Scientist: A tryptophan sits among leucines and small residues on a helix of our target, 3-demethoxyubiquinol 3-hydroxylase from Laribacter hongkongensis. What does such a surface ask of a 92-residue minibinder?

The target sequence is: MLDKLIIEFDKGLRTVFAPAQTLRPHPDTGLEEAGLSDLEKRHALGLMRVNHCGEVCAQALYQGQALTARDPATREALKEAAWEETEHLAWTEKRIAELGGRKSLLNPLWYGGSLAMGITAGLLGDRWNLAFLEETEYQVEAHLNEHLATLPEQDAKSRAIVTQMRDDEHRHAETAHALGAAAMPAPVKGLMHLTSQLMKKTSYHI

The starting binder is: MTVPELGTEMGKVIATSVELKAAGKFSLEVAFAELSKLMINQMLAIQMAAIEILTAGRDDEDAKAEFEELREKSEKVLREMNEILREAREAN

Predicted starting complex, target first:
């Protein structure tokens, strides 16, 4: 128990403060930086900060769920999703830096709350863990599609990153569904959506 | 409510959920109520932190007012959810 708590605290520190790592190549490899206006650059940066913060939340959620999940197949699905979220962190962090910005100042709060949610959700059992995974990934996929609609057309680097993230999130949601995710009640989905809207609104600017 | 107080409230939700699970009282209805409480507390913490950051920078008074209004509404909902949870625990 104590050793497990120390490990989770260390993971939290790494997720929030340490540089993220990836095994897959960055999706923007070989693409050139577009000539973006200052306004376009700020918008792309804001969207990338939202994407990065979303991945911080997702990683924390899946980490918390894995602590209390019982079924090995469910734990492996959560672990794989969390690993790919780490890669998404690395991609978005690099792009944020290229756009001259910083990660969200709110990330520690988002991480802590999302971890608490994951721990509590894991107590419901595997079908409900998968339900949270599925709904989270569908909501993330949806906002990534919205970002593609408003990103500057010439911003090939940002668009490549968002496209790959969207495809990964869609696959994670389909995996959760195939493994037997329960149907999330509409009131809970609504509250999850409201929380994600707050995350978008705040992390775009802060 | 302060960020440390909010962290304490989240810890209480986790501890309560673990105790209820061990006692066989962590029904689906109770679990969703506890998760809803966590989401609302999370939103409150974020709203408070955003207000403090915007105030320190003296950036956008309209944005500050919007988040303060949203915070007040969120606190009201949280009080109502706490009453629902208290009643649900007494019924179980």
């Amino acid at each position: 128990m104590l050793d497990k708590l120390i490990i989770e605290f260390d993971k939290g520190l790494r997720t929030v403060f340490a540089p993220a790592q990836t095994l897959r190549p960055h999706p923007d490899t070989g693409l050139e930086e577009a000539g973006l206006s200052d306004l376009e650059k700020r918008h792309a940066l804001g969207l990338m900060r939202v994407n990065h913060c979303g991945e911080v939340c997702a990683q924390a959620l899946y980490q918390g769920q894995a602590l209390t999940a019982r079924d090995p197949a469910t734990r492996e699905a959560l672990k794989e999703a969390a690993w790919e979220e780490t890669e998404h962190l690395a991609w978005t962090e690099k792009r944020i830096a290229e756009l001259g910005g910083r990660k969200s100042l709110l990330n520690p709060l988002w991480y802590g709350g999302s971890l608490a949610m994951g721990i509590t959700a894991g107590l419901l059992g595997d079908r409900w863990n998968l339900a949270f995974l599925e709904e989270t990934e569908y909501q993330v996929e949806a906002h990534l599609n919205e970002h593609l609609a408003t990103l500057p057309e010439q911003d090939a680097k940002s668009r490549a990153i968002v496209t790959q993230m969207r495809d990964d999130e869609h696959r994670h949601a389909e995996t959760a569904h195939a493994l037997g995710a329960a149907a999330m009640p509409a009131p809970v989905k609504g509250l999850m959506h409201l929380t994600s809207q707050l995350m978008k609104k705040t992390s775009y600017h802060i | 409510m302060t960020v440390p107080e909010l962290g304490t409230e989240m810890g209480k939700v986790i501890a309560t959920s673990v105790e209820l699970k061990a006692a066989g009282k962590f029904s689906l209805e109770v679990a969703f109520a506890e998760l809803s409480k966590l989401m609302i507390n999370q939103m409150l913490a974020i709203q408070m932190a955003a207000i403090e950051i915007l105030t320190a920078g003296r950036d956008d008074e309209d944005a500050k007012a919007e988040f303060e209004e949203l915070r007040e509404k969120s606190e009201k909902v949280l009080r109502e959810m706490n009453e629902i949870l208290r009643e649900a625990r007494e019924a179980n």

Colleague: We can compare each variant with the working design, the best one so far. All the structures and binding effects are computed, and only experiments could confirm them.

Scientist: The first trial is I46→V, in the binder's second helix. What does that isoleucine touch, and does shortening it matter?

Colleague: It lies against the target's tryptophan, W110, along with L106, L109, L198 and T202. Predicted binding is about the same, so the starting design stays. Valine keeps W110, L198 and T202, which may be enough.

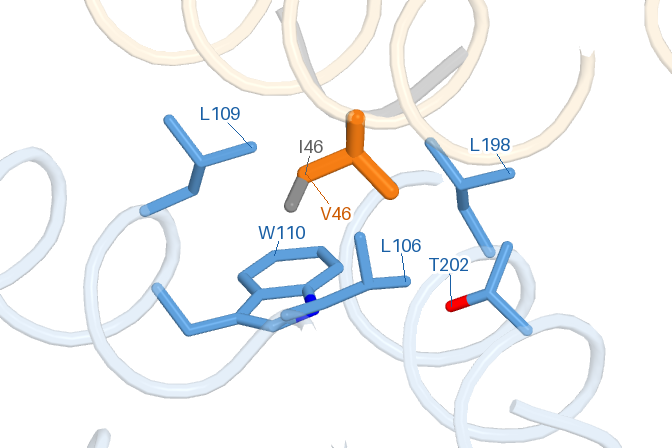
Binder mutation I46→V, with the old side chain gray, the new one orange, and target L106, L109, W110, L198 and T202 blue. Dashes in these pictures mark polar contacts in a single prediction; the discussion ignores those that don't recur across predictions.

Scientist: What about G7→L in the first helix, where glycine makes no lasting contact with the target?

Colleague: That is expected to help, and it enters the working design. Leucine reaches target L109. It probably buries more nonpolar surface, and it may also steady the helix better than flexible glycine.

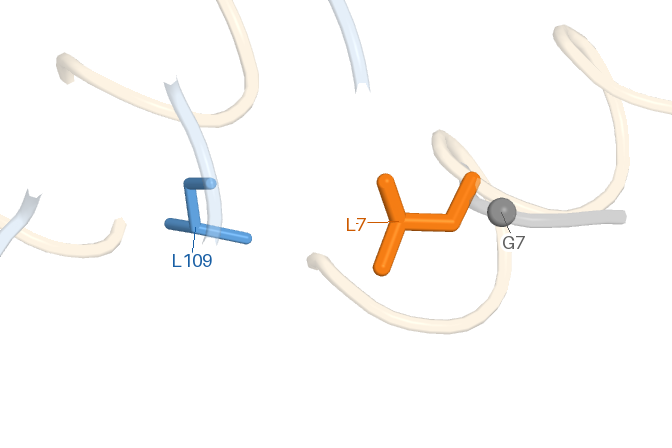
Binder mutation G7→L beside target L109.

Scientist: With that leucine in place, how does I46→V fare? The isoleucine has the same neighbors as before.

Colleague: The model again sees little difference, and isoleucine stays. Valine gives up target L106 and L109, suggesting those contacts are dispensable at this position.

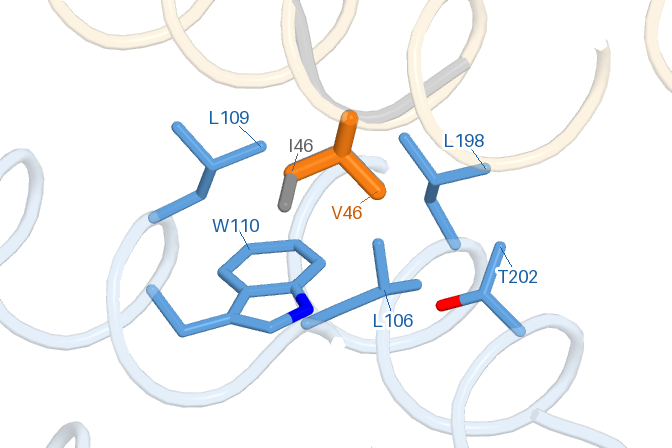
Binder mutation I46→V among target L106, L109, W110, L198 and T202.

Scientist: Binder L54, late in the second helix, rests on target I206. What does L54→I do?

Colleague: It is computed to be roughly neutral and isn't kept. Isoleucine also meets I206, so that spot seems to accept either shape.

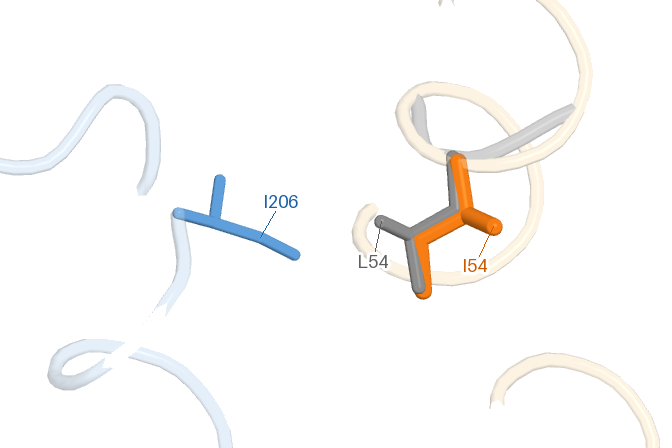
Binder mutation L54→I beside target I206.

Scientist: And Q42→H, midway along that helix? Glutamine touches target W110 and G113 and hydrogen-bonds to the W110 backbone.

Colleague: Predicted binding hardly moves, so glutamine remains. Histidine keeps both neighbors, adds target M117 and bonds to the L109 backbone instead. One backbone bond plausibly substitutes for the other.

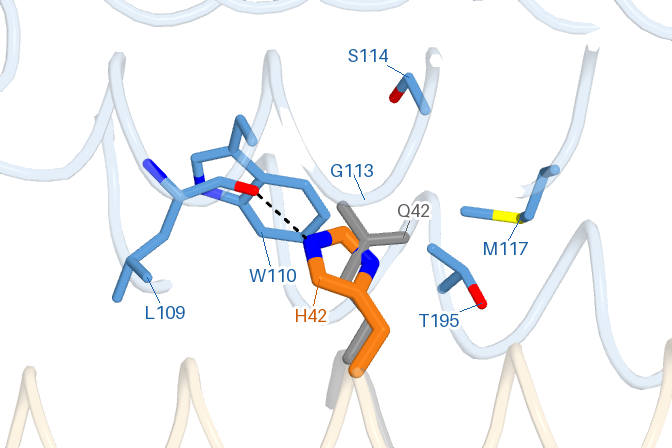
Binder mutation Q42→H with target L109, W110, G113, S114, M117 and T195.

Scientist: One trial combines S17→Y, S36→I and L54→V. Binder S17 grazes target T120 and L123, S36 grazes L191, and L54 rests on I206. What happens?

Colleague: This variant is predicted to bind far more weakly and is set aside. Tyrosine settles against T120 and L123, isoleucine meets target V188 and L191, and valine nearly loses I206. Elsewhere, binder L7 leaves target L109 and binder I14 leaves target A116. Added bulk may displace the first helix, but no single mutation can be blamed.

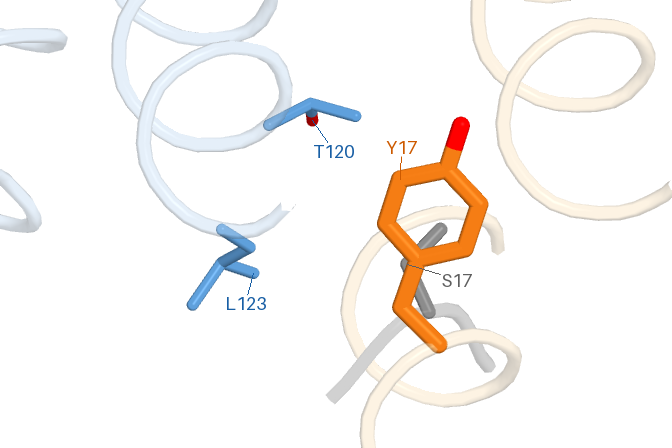
Binder mutation S17→Y with target T120 and L123.

Scientist: In the third helix, binder F67 contacts target K201 and T202. What about F67→L?

Colleague: It is expected neither to help nor to hurt, and phenylalanine stays. Leucine retains T202, while binder L70 picks up target L198. The aromatic ring appears unnecessary.

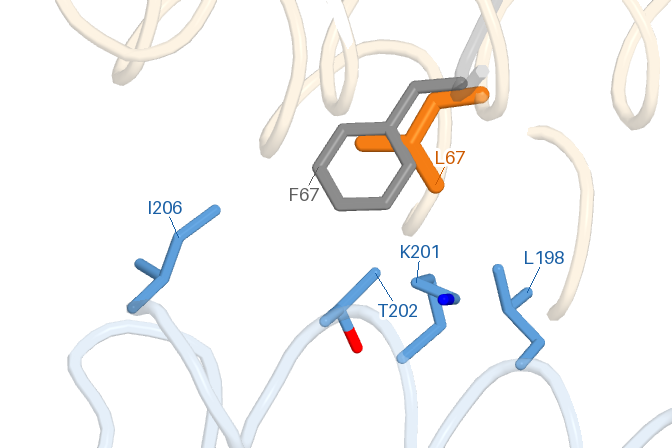
Binder mutation F67→L with target L198, K201, T202 and I206.

Scientist: Binder A31, early in the second helix, sits against target L124. How does A31→I compare?

Colleague: It is much less likely to bind, by the model, so alanine stays. Isoleucine still touches L124, but binder L28 loses that residue and binder L35 loses target M117. Binder K21 also comes near target R70, another positive charge. My inference is that there is too little room for a branched side chain.

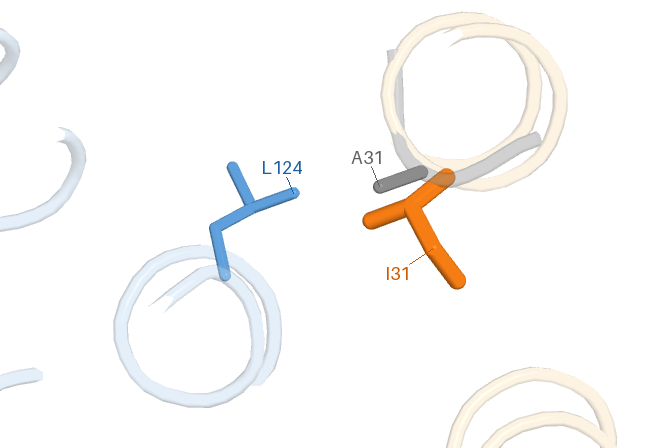
Binder mutation A31→I beside target L124.

Scientist: What about F32→M, E34→I and I46→V together, all in the second helix? Binder F32 touches target W128, P185 and V188, E34 has no regular partner, and I46 occupies its patch around W110.

Colleague: The combination is predicted to boost binding, and all three join the working design. Methionine keeps W128 and P185 and trades V188 for target L124. The new I34 brushes target T120, and V46 holds target L109, W110, L198 and T202. Since valine alone changes little, the gain may come from methionine's flexibility or from removing a charge beside a greasy surface, though neither is isolated.

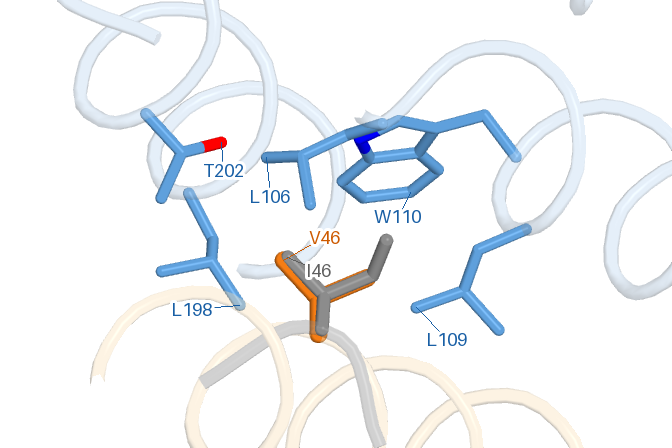
Binder mutation I46→V with target L106, L109, W110, L198 and T202.

Scientist: In the first helix, binder I14 now contacts target A116 and I119. What follows from I14→A?

Colleague: The variant is predicted to bind more tightly and becomes the working design. Alanine keeps both partners, while binder L7, I34 and L35 gain packing against target G112, T120 and A121, respectively. A smaller side chain probably lets the helices sit closer.

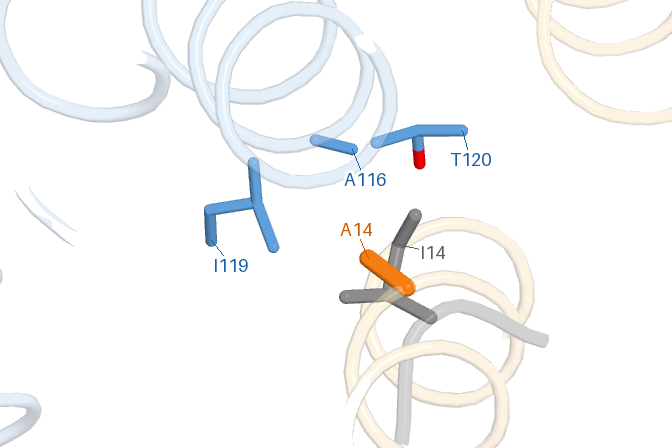
Binder mutation I14→A with target A116, I119 and T120.

Scientist: And A56→D, at a binder loop position with no steady hold on the target?

Colleague: Computed binding is essentially unchanged, and the mutation is left out. Aspartate finds no partner either, which likely explains it.

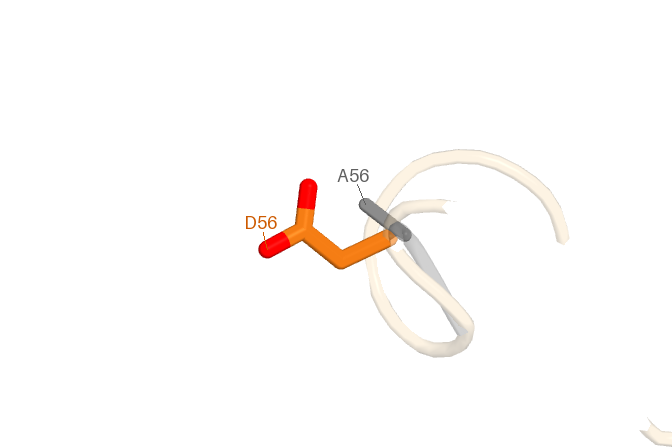
Binder mutation A56→D, with no target residue near enough to draw.

Scientist: Binder V18, in the first helix, leans on target L123. What does V18→L bring?

Colleague: The prediction is about level, so valine remains. Leucine contacts target I119 instead, apparently an even exchange of nonpolar partners.

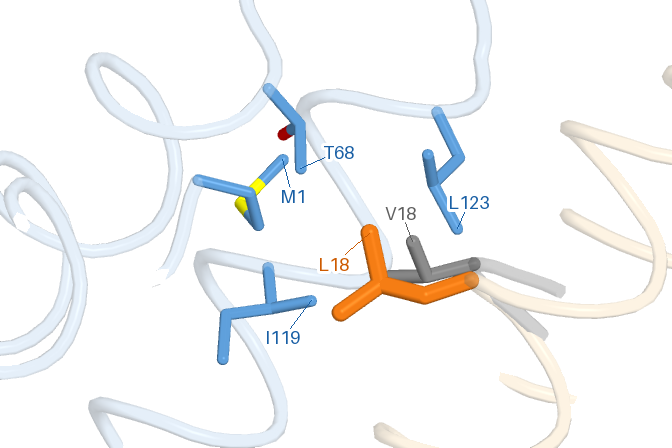
Binder mutation V18→L with target M1, T68, I119 and L123.

Scientist: What about A31→G? In this working design, the alanine only skims target T120 and L124.

Colleague: It is about as likely to bind, by the model, and alanine is retained. Glycine skims the same residues. Alongside the isoleucine result, that suggests smallness matters more here than contact.

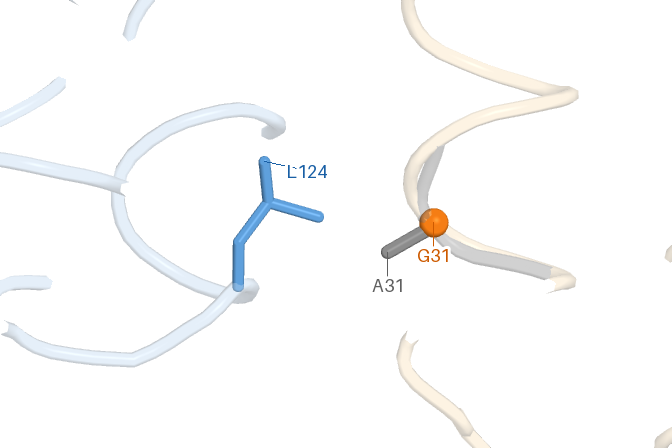
Binder mutation A31→G beside target L124.

Scientist: Binder V46 touches target L109, W110, L198 and T202. How does V46→L fare?

Colleague: It is computed to be unfavorable, so valine stays. Leucine keeps L109 and W110 and reaches target L106, but lets go of L198 and T202. Valine and isoleucine both branch next to the backbone, and that shape may bridge the two target helices better.

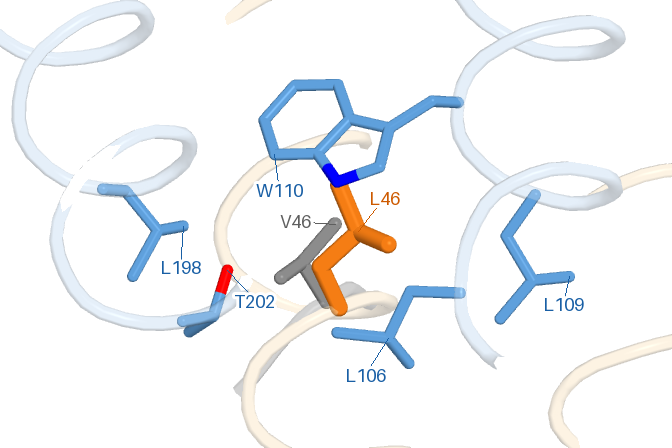
Binder mutation V46→L among target L106, L109, W110, L198 and T202.

Scientist: In the middle of the second helix, binder M39 lies among target M117, L191 and M192. And M39→Q?

Colleague: That is predicted to diminish binding and isn't adopted. Glutamine keeps those neighbors and adds a hydrogen bond to the M192 backbone. The bond probably cannot repay the cost of burying a polar amide among oily side chains.

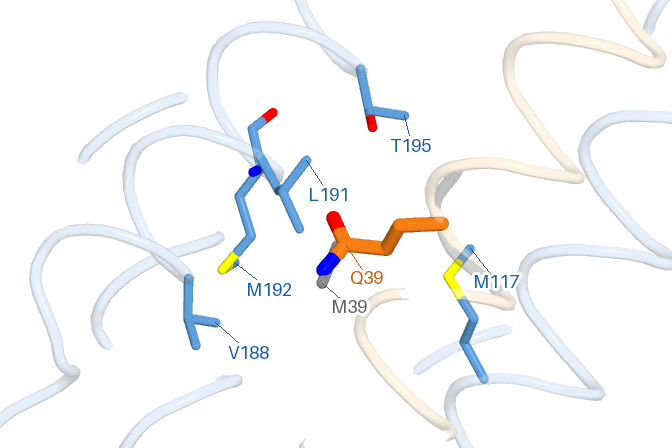
Binder mutation M39→Q with target M117, V188, L191, M192 and T195.

Scientist: A helical turn away, binder L35 contacts target M117, T120, A121 and F132. What does L35→Y do?

Colleague: It is expected to hurt, so leucine remains. Tyrosine keeps all but T120, and binder L28 comes away from target L124. The larger ring and its hydroxyl may fit poorly in this mostly nonpolar space.

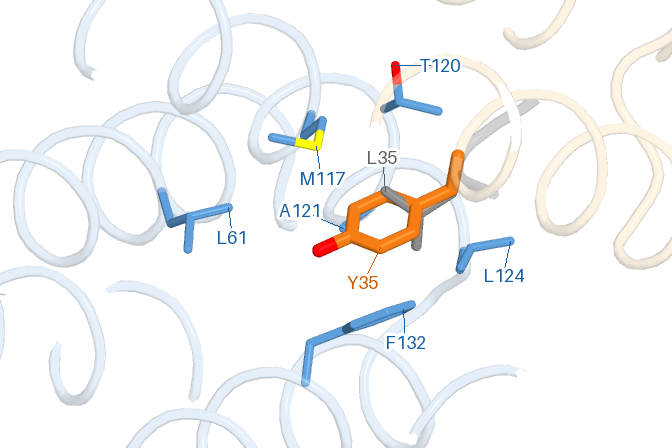
Binder mutation L35→Y with target L61, M117, T120, A121, L124 and F132.

Scientist: Suppose A31→G, Q42→H and A45→V come together. Binder A31 skims target T120 and L124, and binder A45 touches target L109. Binder Q42 now bonds to the L109 backbone and contacts target W110, G113 and M117.

Colleague: Predicted binding is much the same, and the working design stands. Each replacement preserves those contacts, and histidine also packs against L109, while binder V46 loses target T202. The set seems tolerated without adding anything.

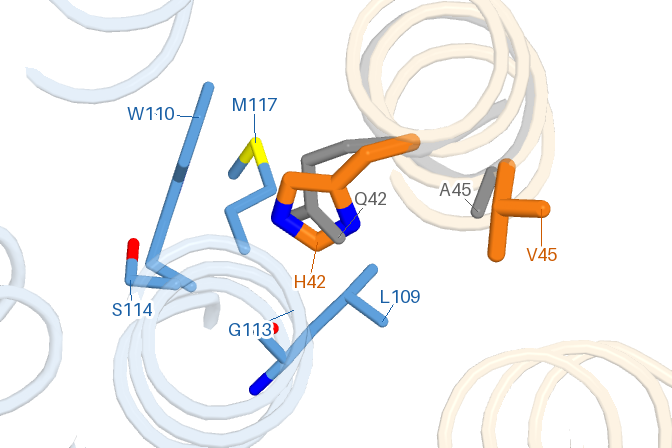
Binder mutations Q42→H and A45→V with target L109, W110, G113, S114 and M117.

Scientist: Which design is best overall?

Colleague: The one carrying G7→L, I14→A, F32→M, E34→I and I46→V. It is predicted to bind far more tightly than the start, and its interface is modelled with confidence.

Its sequence is: MTVPELLTEMGKVAATSVELKAAGKFSLEVAMAILSKLMINQMLAVQMAAIEILTAGRDDEDAKAEFEELREKSEKVLREMNEILREAREAN

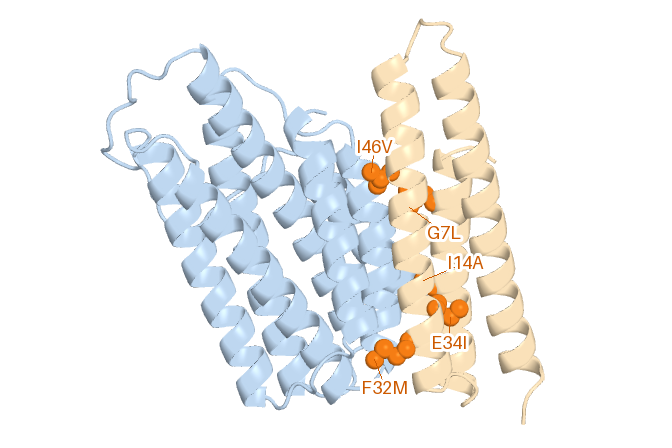
The whole final complex, with the target pale blue, the binder pale orange and side chains that differ from the start as orange spheres.

Scientist: So what does this target want from a binder?

Colleague: The predictions favor a closely fitting nonpolar face, carried mainly by the binder's second helix. There, M32 meets target W128, L35 and M39 flank target M117, M43 lies against target L194, T195 and L198, and position 46 spans target W110 and L198. The model prefers leucine to tyrosine at 35, methionine to glutamine at 39, and valine or isoleucine at 46. Position 42 accepts glutamine or histidine, each bonding to the target's backbone. Binder M32 and I34 are favored only as part of a combination.

In the first helix, the predictions favor leucine at 7 to reach target L109, and alanine at 14 opposite target A116. They argue against bulk at binder positions 14 and 31, leucine at 46, and the combined S17→Y, S36→I and L54→V. Extra nonpolar surface is expected to help where there is room for it, while small side chains are favored where the helices already meet.